A helical protein surface that mixes exposed hydrocarbon with charged groups poses a double problem: a binder must cover the nonpolar side chains while leaving the charges either paired or in water. The target here, an anti-anti-sigma regulatory factor from Bacillaceae, presents such a surface to a nanobody. All structures and changes in binding described here are computational predictions, not experimental observations.

Target sequence: MVPITKGIAILPLIGEVDTERATLLLEETLKKANELKLSHLLFDLSGVMIVDTMVAHQIFKIVDALGLLGVKTILIGIRPEVAQTMIQLGIDFSKITIEANLEQALLGLNLTIDTLG

Starting nanobody sequence: QVQLQESGGGLVQAGGSLRLSCTTSGLGSNVVELSWFRQAPGEEREFVGAIFLGWGPSDYADSVKGRFTISRDNAKNTFYLQMNSLKTEDTAVYYCAAEGLLDPKEVRLEVYWGQGTQVTVSS

Predicted structure:
Amino acid sequence: MVPITKGIAILPLIGEVDTERATLLLEETLKKANELKLSHLLFDLSGVMIVDTMVAHQIFKIVDALGLLGVKTILIGIRPEVAQTMIQLGIDFSKITIEANLEQALLGLNLTIDTLG
Amino acid sequence: QVQLQESGGGLVQAGGSLRLSCTTSGLGSNVVELSWFRQAPGEEREFVGAIFLGWGPSDYADSVKGRFTISRDNAKNTFYLQMNSLKTEDTAVYYCAAEGLLDPKEVRLEVYWGQGTQVTVSS
């Protein structure tokens, strides 16, 4: 997890994500989000190539748990193939903010290079 | 303290119906998932179904799809497993579970289990 500015961090998901790794990620993410007093977390899914039902449910748990802590989640970098698989799994994207990339997510938060400086 | 208690188990004939209840205390609004599992003698605990309180769809094991339904009554702090068209293969101890941020001192998801209720389906 990499802080961007006060209250905002990015978490790149890199490599294969199985149930055990997703569980560890969940615990670490919640602890760090609380320590950094985040208002927003950007999940970068650009490195995620394959999603199954178990992985998708773990990602849902992370998003919902962060919501209980008052942390709003923005998903970025979702590959079209992964998005199609998540829709086929019955995932409702209407409840989550999705942006194409980091730049678009920052613009949605009213952040530019000038405001980050 | 978080507590879950199942009730409604018993003996029922094949083809019959039974509704299990899981009464919860100490959960509050910090729950992300409510689920049911079962364990037959000599077998591993098997997932039956779950409802997610956020944005995931309900999920059920293939062996129970179309026959079992999970519902909840937040006013009574209770969720249910409605079991229809019961088969002898459904004989097991049924456990309810909840997952959420249930310890106010710990910033992590925890799973709490009930003690189990026996369901026996006779032919």
């Amino acid at each position: 997890m990499v802080p961007i500015t006060k209250g905002i961090a990015i978490l790149p998901l890199i490599g294969e994500v199985d149930t055990e790794r997703a569980t560890l990620l969940l615990e670490e993410t919640l602890k760090k989000a609380n320590e950094l007093k985040l208002s927003h977390l950007l999940f970068d899914l650009s490195g995620v190539m394959i999603v199954d039902t178990m992985v998708a449910h773990q990602i849902f748990k992370i998003v919902d748990a962060l919501g209980l802590l008052g942390v709003k989640t923005i998903l970025i970098g979702i590959r079209p193939e992964v998005a199609q698989t998540m829709i086929q799994l019955g995932i409702d994207f209407s409840k989550i903010t999705i942006e194409a990339n980091l730049e678009q997510a920052l613009l949605g938060l009213n952040l530019t290079i000038d405001t980050l400086g | 303290q978080v507590q879950l208690q199942e009730s409604g188990g018993g003996l029922v004939q094949a083809g019959g119906s039974l509704r299990l209840s899981c009464t919860t205390s100490g959960l509050g609004s910090n729950v992300v998932e409510l689920s049911w599992f079962r364990q037959a003698p000599g077998e591993e605990r098997e997932f039956v179904g779950a409802i997610f309180l956020g944005w995931g769809p309900s999920d059920y094991a293939d062996s129970v799809k179309g026959r079992f339904t999970i519902s909840r009554d937040n006013a009574k702090n209770t969720f249910y497993l409605q079991m229809n068209s019961l088969k002898t293969e459904d004989t097991a101890v049924y456990y309810c579970a909840a997952e959420g941020l249930l310890d106010p001192k710990e910033v992590r998801l925890e799973v709490y289990w009930g003690q189990g209720t026996q369901v026996t389906v006779s032919s």

Mutations always refer to the binder. Each variant is made from, and compared with, the best design so far, called the reference.

L101P/L109Q changes two CDR3 leucines: L101 lies against target L68 and L69, and L109 against target L26, L30, K61 and A65. The result is a large predicted loss, and the variant cannot be placed reliably on the target. Proline may distort the loop, and glutamine brings an amide into largely nonpolar surroundings, but their effects cannot be separated.

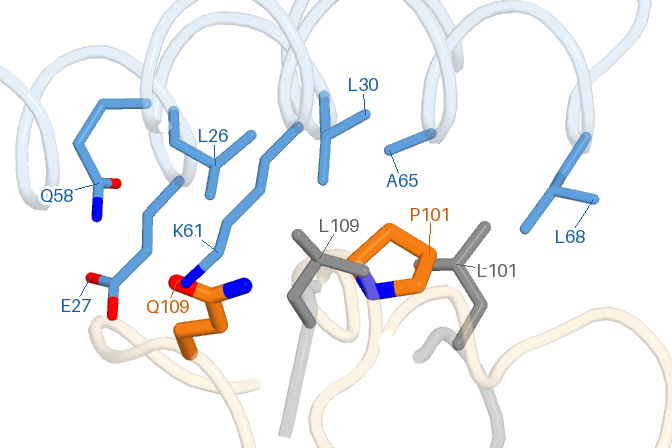
L101P/L109Q is laid onto the reference pose near target L26, L30, A65 and L68, with old side chains gray, new ones orange and target residues blue. The close-ups each come from a single predicted structure, whose polar contacts are dashed; a bond that most other predictions lack is treated as absent in the text.

G54P/P57Y alters CDR2, where the backbone of G54 hydrogen-bonds to target D64 and P57 touches target F60 and G90. The pair is expected to hurt greatly. No dependable bound structure emerges. Proline has no backbone NH to donate and restricts the turn, while tyrosine adds bulk, so either could be responsible.

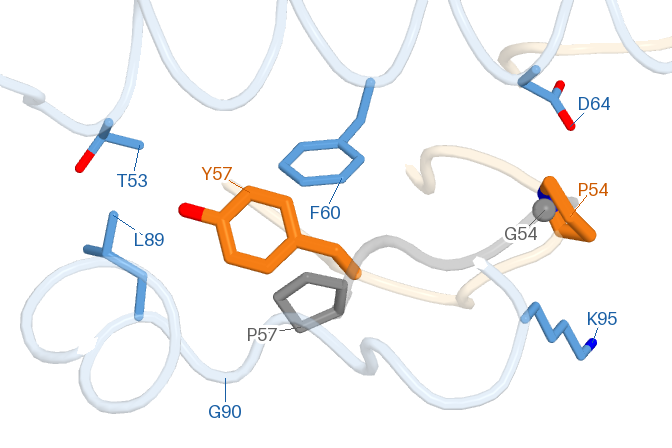
G54P/P57Y is shown with target F60, D64 and G90.

V32S replaces a CDR1 valine that rests against target D64, A65 and L68. It is predicted to be harmful, and the binding geometry becomes uncertain. Serine is probably too small and polar to cover the alanine and leucine as valine does.

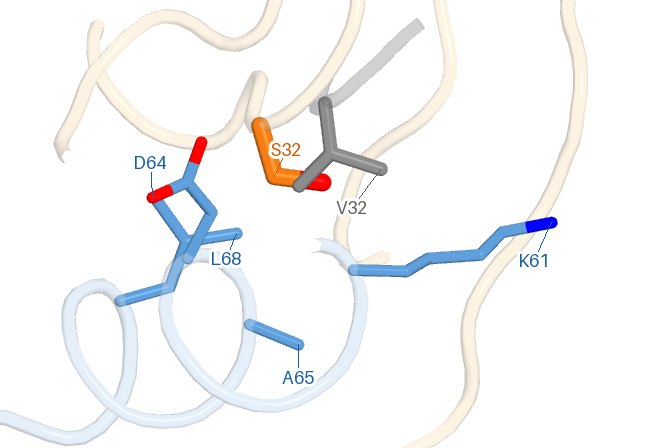
V32S is shown beside target D64, A65 and L68.

G54S adds a small side chain to the glycine whose backbone bonds to target D64. Predicted binding is essentially unchanged, and the mutation is not kept. Serine also hydrogen-bonds to D64, while binder W55 loses contact with target I91. There appears to be room for a small neutral group, though no net benefit.

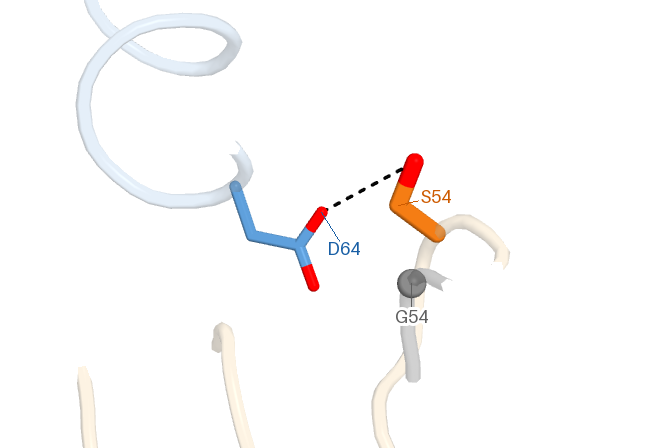
G54S is shown with target D64.

D59R/L101Y reverses the charge of a CDR2 aspartate lying against target H57 and enlarges the leucine that meets target L68 and L69. A large predicted loss follows, with no trustworthy pose to explain it. The long cation may suit the histidine's surroundings poorly, or the tyrosine ring may not fit where leucine did.

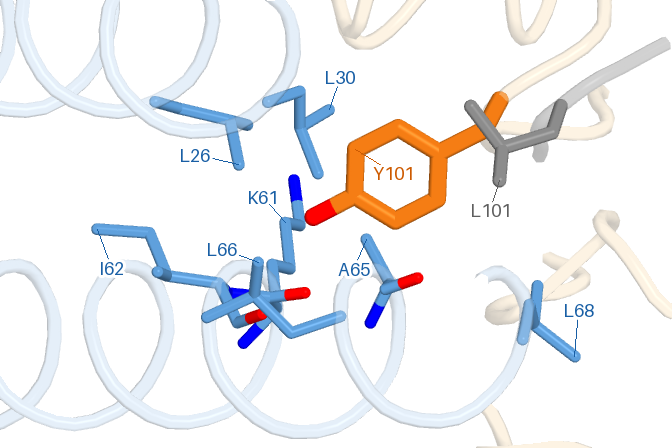
L101Y is laid onto the reference pose, with target L30, A65 and L68 among the residues drawn.

L109V shortens the CDR3 side chain that reaches target L26, L30, K61 and A65. This alone is predicted to be very harmful and leaves the complex poorly defined. Since valine is also nonpolar, the site seems to need leucine's reach and shape as well as its hydrophobicity.

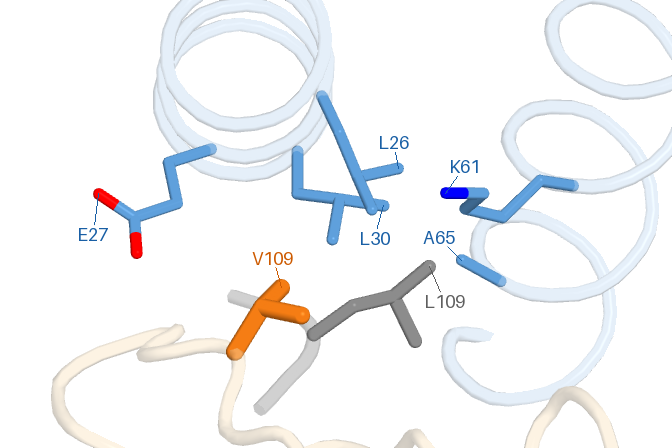
L109V is shown among target L26, L30, K61 and A65.

G54D introduces an acid where the binder backbone bonds to target D64. It is expected to hurt severely. The new contacts cannot be assigned, but repulsion between neighboring carboxylates is a plausible cause, consistent with the tolerance for neutral serine.

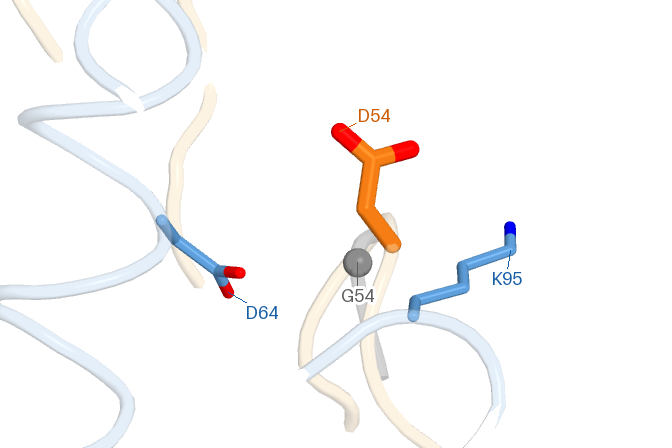
G54D is shown near target D64 and K95.

P57G/L109T removes the proline ring from target F60 and G90, and the leucine from target L26, L30, K61 and A65. The predicted loss is large, and no convincing arrangement is found. Threonine is short and branched like valine, so it could be enough to explain the result, although glycine may also loosen CDR2.

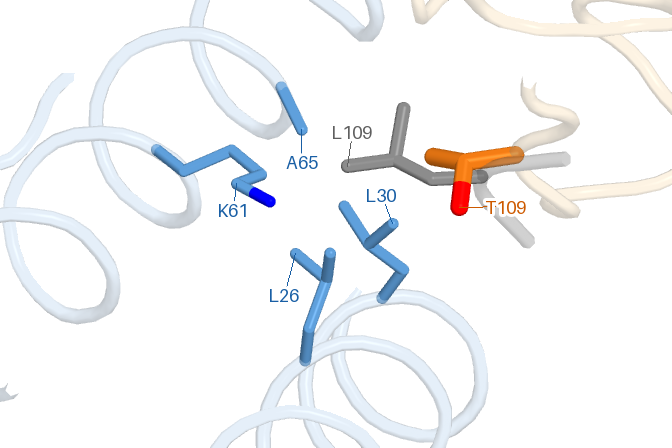
L109T is shown with target L26, L30, K61 and A65.

E33W replaces a CDR1 glutamate that forms a salt bridge with target K61. The mutation is predicted to be strongly harmful, and the binder's placement becomes unreliable. Tryptophan cannot balance the lysine's charge, and its bulk may add to the cost.

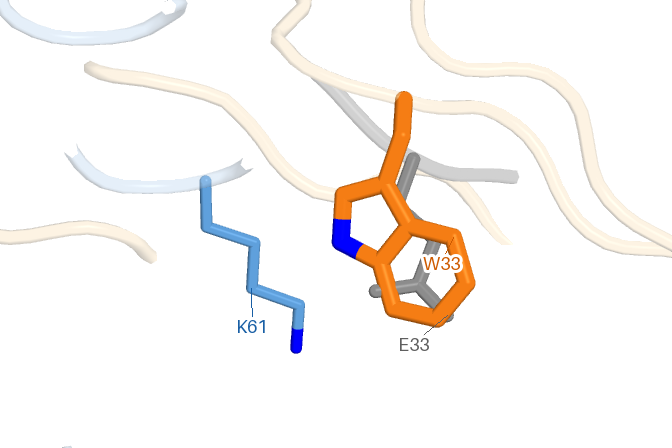
E33W is shown beside target K61.

V32L/L101K lengthens the valine next to target D64, A65 and L68, and puts a charge in place of the leucine against target L68 and L69. The combination is expected to hurt. With no secure pose, the cause remains open: an ammonium group is costly to bury among leucines, but the longer residue at binder position 32 could also fit poorly.

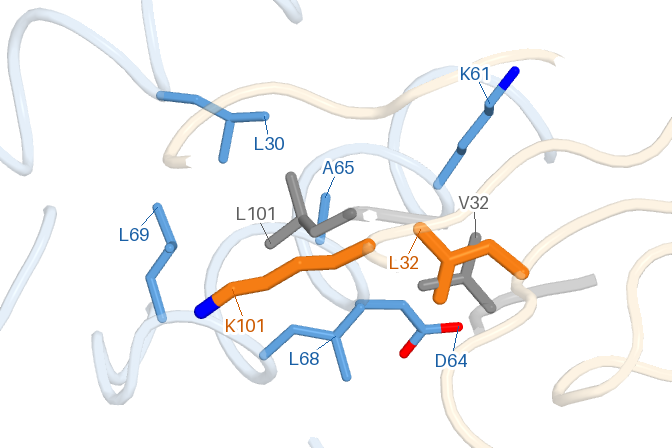
V32L/L101K is shown with target D64, A65, L68 and L69.

R108S trims a CDR3 arginine that has no persistent contact with the target. It is predicted to be harmless but brings no advantage, so the starting design remains the reference. Serine only grazes target L30, suggesting that this position contributes little despite lying between contact residues.

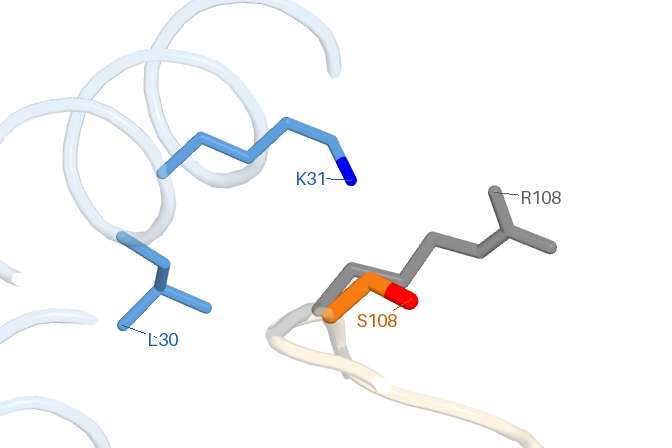
R108S is shown near target L30 and K31.

F52S exchanges a CDR2 aromatic ring, which lies against target H57, for a small hydroxyl-bearing side chain. The result is a large predicted gain, and this variant becomes the reference. S52 hydrogen-bonds to target D64. Elsewhere, binder V32 and E33 now press against target K61 and binder P57 meets target A56, while binder W55 loses contact with target V63, I91 and I96. Removing the ring may let the loops settle differently on the helix, so the benefit need not come from the new hydrogen bond alone.

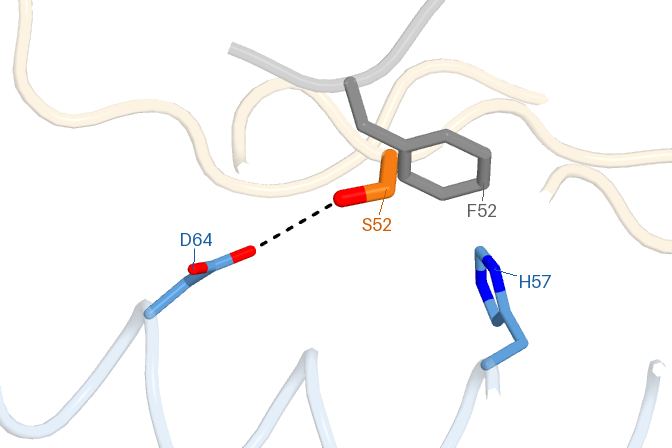
F52S is shown with target H57 and D64.

G54N/V107I, made with S52 in place, changes the glycine bonded to target D64 and a CDR3 valine touching target L30, N34 and L69. It gives a predicted loss and is set aside. N54 touches and hydrogen-bonds to D64, and I107 keeps the valine's partners, but binder E33 parts from target H57 and binder L109 from target A65. Added bulk at either site may shift the fit, though the contacts do not clearly explain the result.

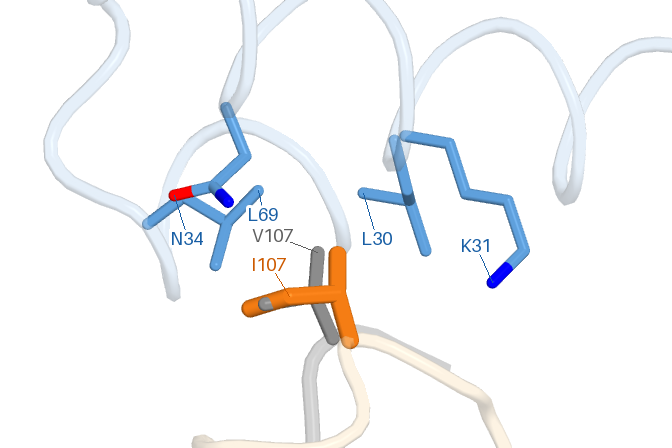
V107I is shown beside target L30, N34 and L69.

G56P/E99I alters a CDR2 glycine that brushes target F60 and a CDR3 glutamate that lies along target K61 and forms a salt bridge with it. Together they are predicted to be very harmful, and no reliable complex results. Losing the charge pair is a likely cause, as with E33W, but proline could also disrupt the CDR2 turn.

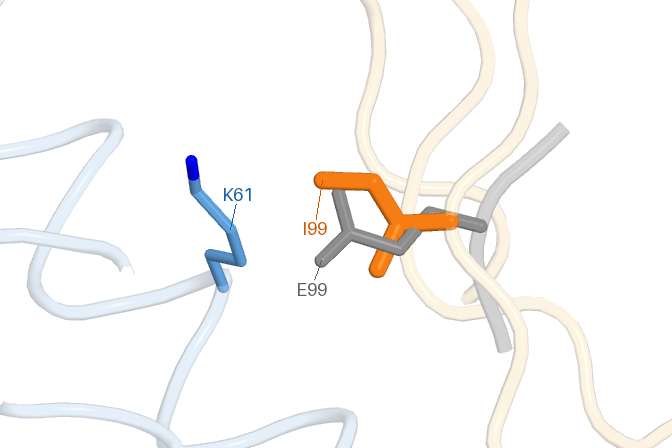
E99I is shown with target K61.

S52L/S58T replaces the serine bonded to target D64 and another CDR2 serine that only skims target T53 and H57. The pair is expected to help, and both mutations pass into the reference. L52 gives up the hydrogen bond and nestles against target H57, F60 and K61, while T58 stays as peripheral as the serine was. Contacts of binder V32, E33 and L109 with target K61, H57 and A65, respectively, are lost. Leucine may fill a space that the flat, larger phenylalanine fitted poorly, although its contribution is not isolated from that of threonine.

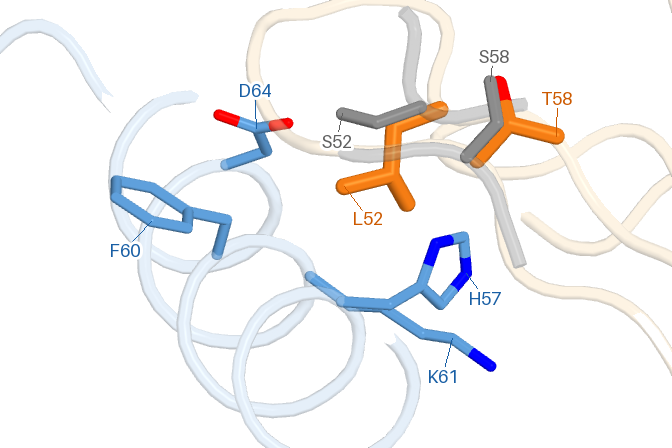
S52L/S58T is shown with target H57, F60, K61 and D64.

V32I/P104I enlarges the valine now touching target A65 and L68 and replaces a CDR3 proline with no lasting target contact. The predicted effect is neutral, and the reference stands. I32 keeps the same partners, and I104 makes only glancing contact with target L68 and L69. Isoleucine probably preserves what valine offers, a nonpolar side chain branched near the backbone.

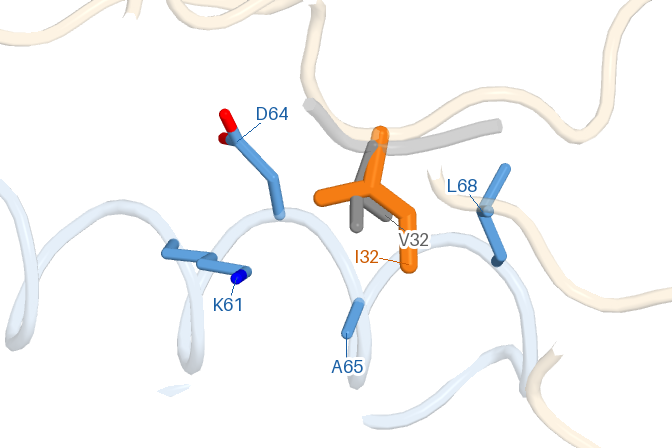
V32I is shown beside target A65 and L68.

The best design overall differs from the start by F52L/S58T, with a large predicted gain and a confidently modelled interface.

Final nanobody sequence: QVQLQESGGGLVQAGGSLRLSCTTSGLGSNVVELSWFRQAPGEEREFVGAILLGWGPTDYADSVKGRFTISRDNAKNTFYLQMNSLKTEDTAVYYCAAEGLLDPKEVRLEVYWGQGTQVTVSS

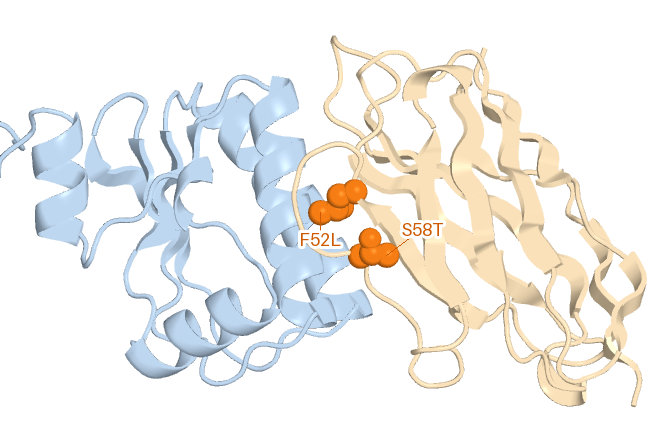
The final complex is shown with the target pale blue, the binder pale orange and the side chains of F52L/S58T as orange spheres.

The predictions favor a binder that pairs the target's K61 with acids and covers the nearby leucines with closely fitted aliphatic groups. Binder E33 and E99 supply the salt bridges. Binder L109 reaches target L26 and L30, V107 meets target L30, N34 and L69, and L101 covers target L68 and L69, while valine or isoleucine at position 32 suits target A65 and L68. Single mutations support the choices at positions 32, 33 and 109; the evidence for 99, 101 and 107 comes from paired changes.

In CDR2, the predictions favor something smaller than phenylalanine at position 52: serine bonding to target D64 or, better still in the company of T58, leucine against target H57, F60 and K61. Position 54 suits glycine or serine. In the final model, binder W55, which is never varied, lies against target F60, I91 and K95 and bonds through its backbone to target D64. Binder P57 meets target A56 and H57, and binder D59 hydrogen-bonds to target T53 and the backbone of target M54.

The predictions argue against shortening L109, putting a small polar residue at position 32, placing an acid at position 54 beside target D64, or trading the glutamates for nonpolar residues. New prolines in the contact loops also warrant caution, although each is tested only alongside another mutation.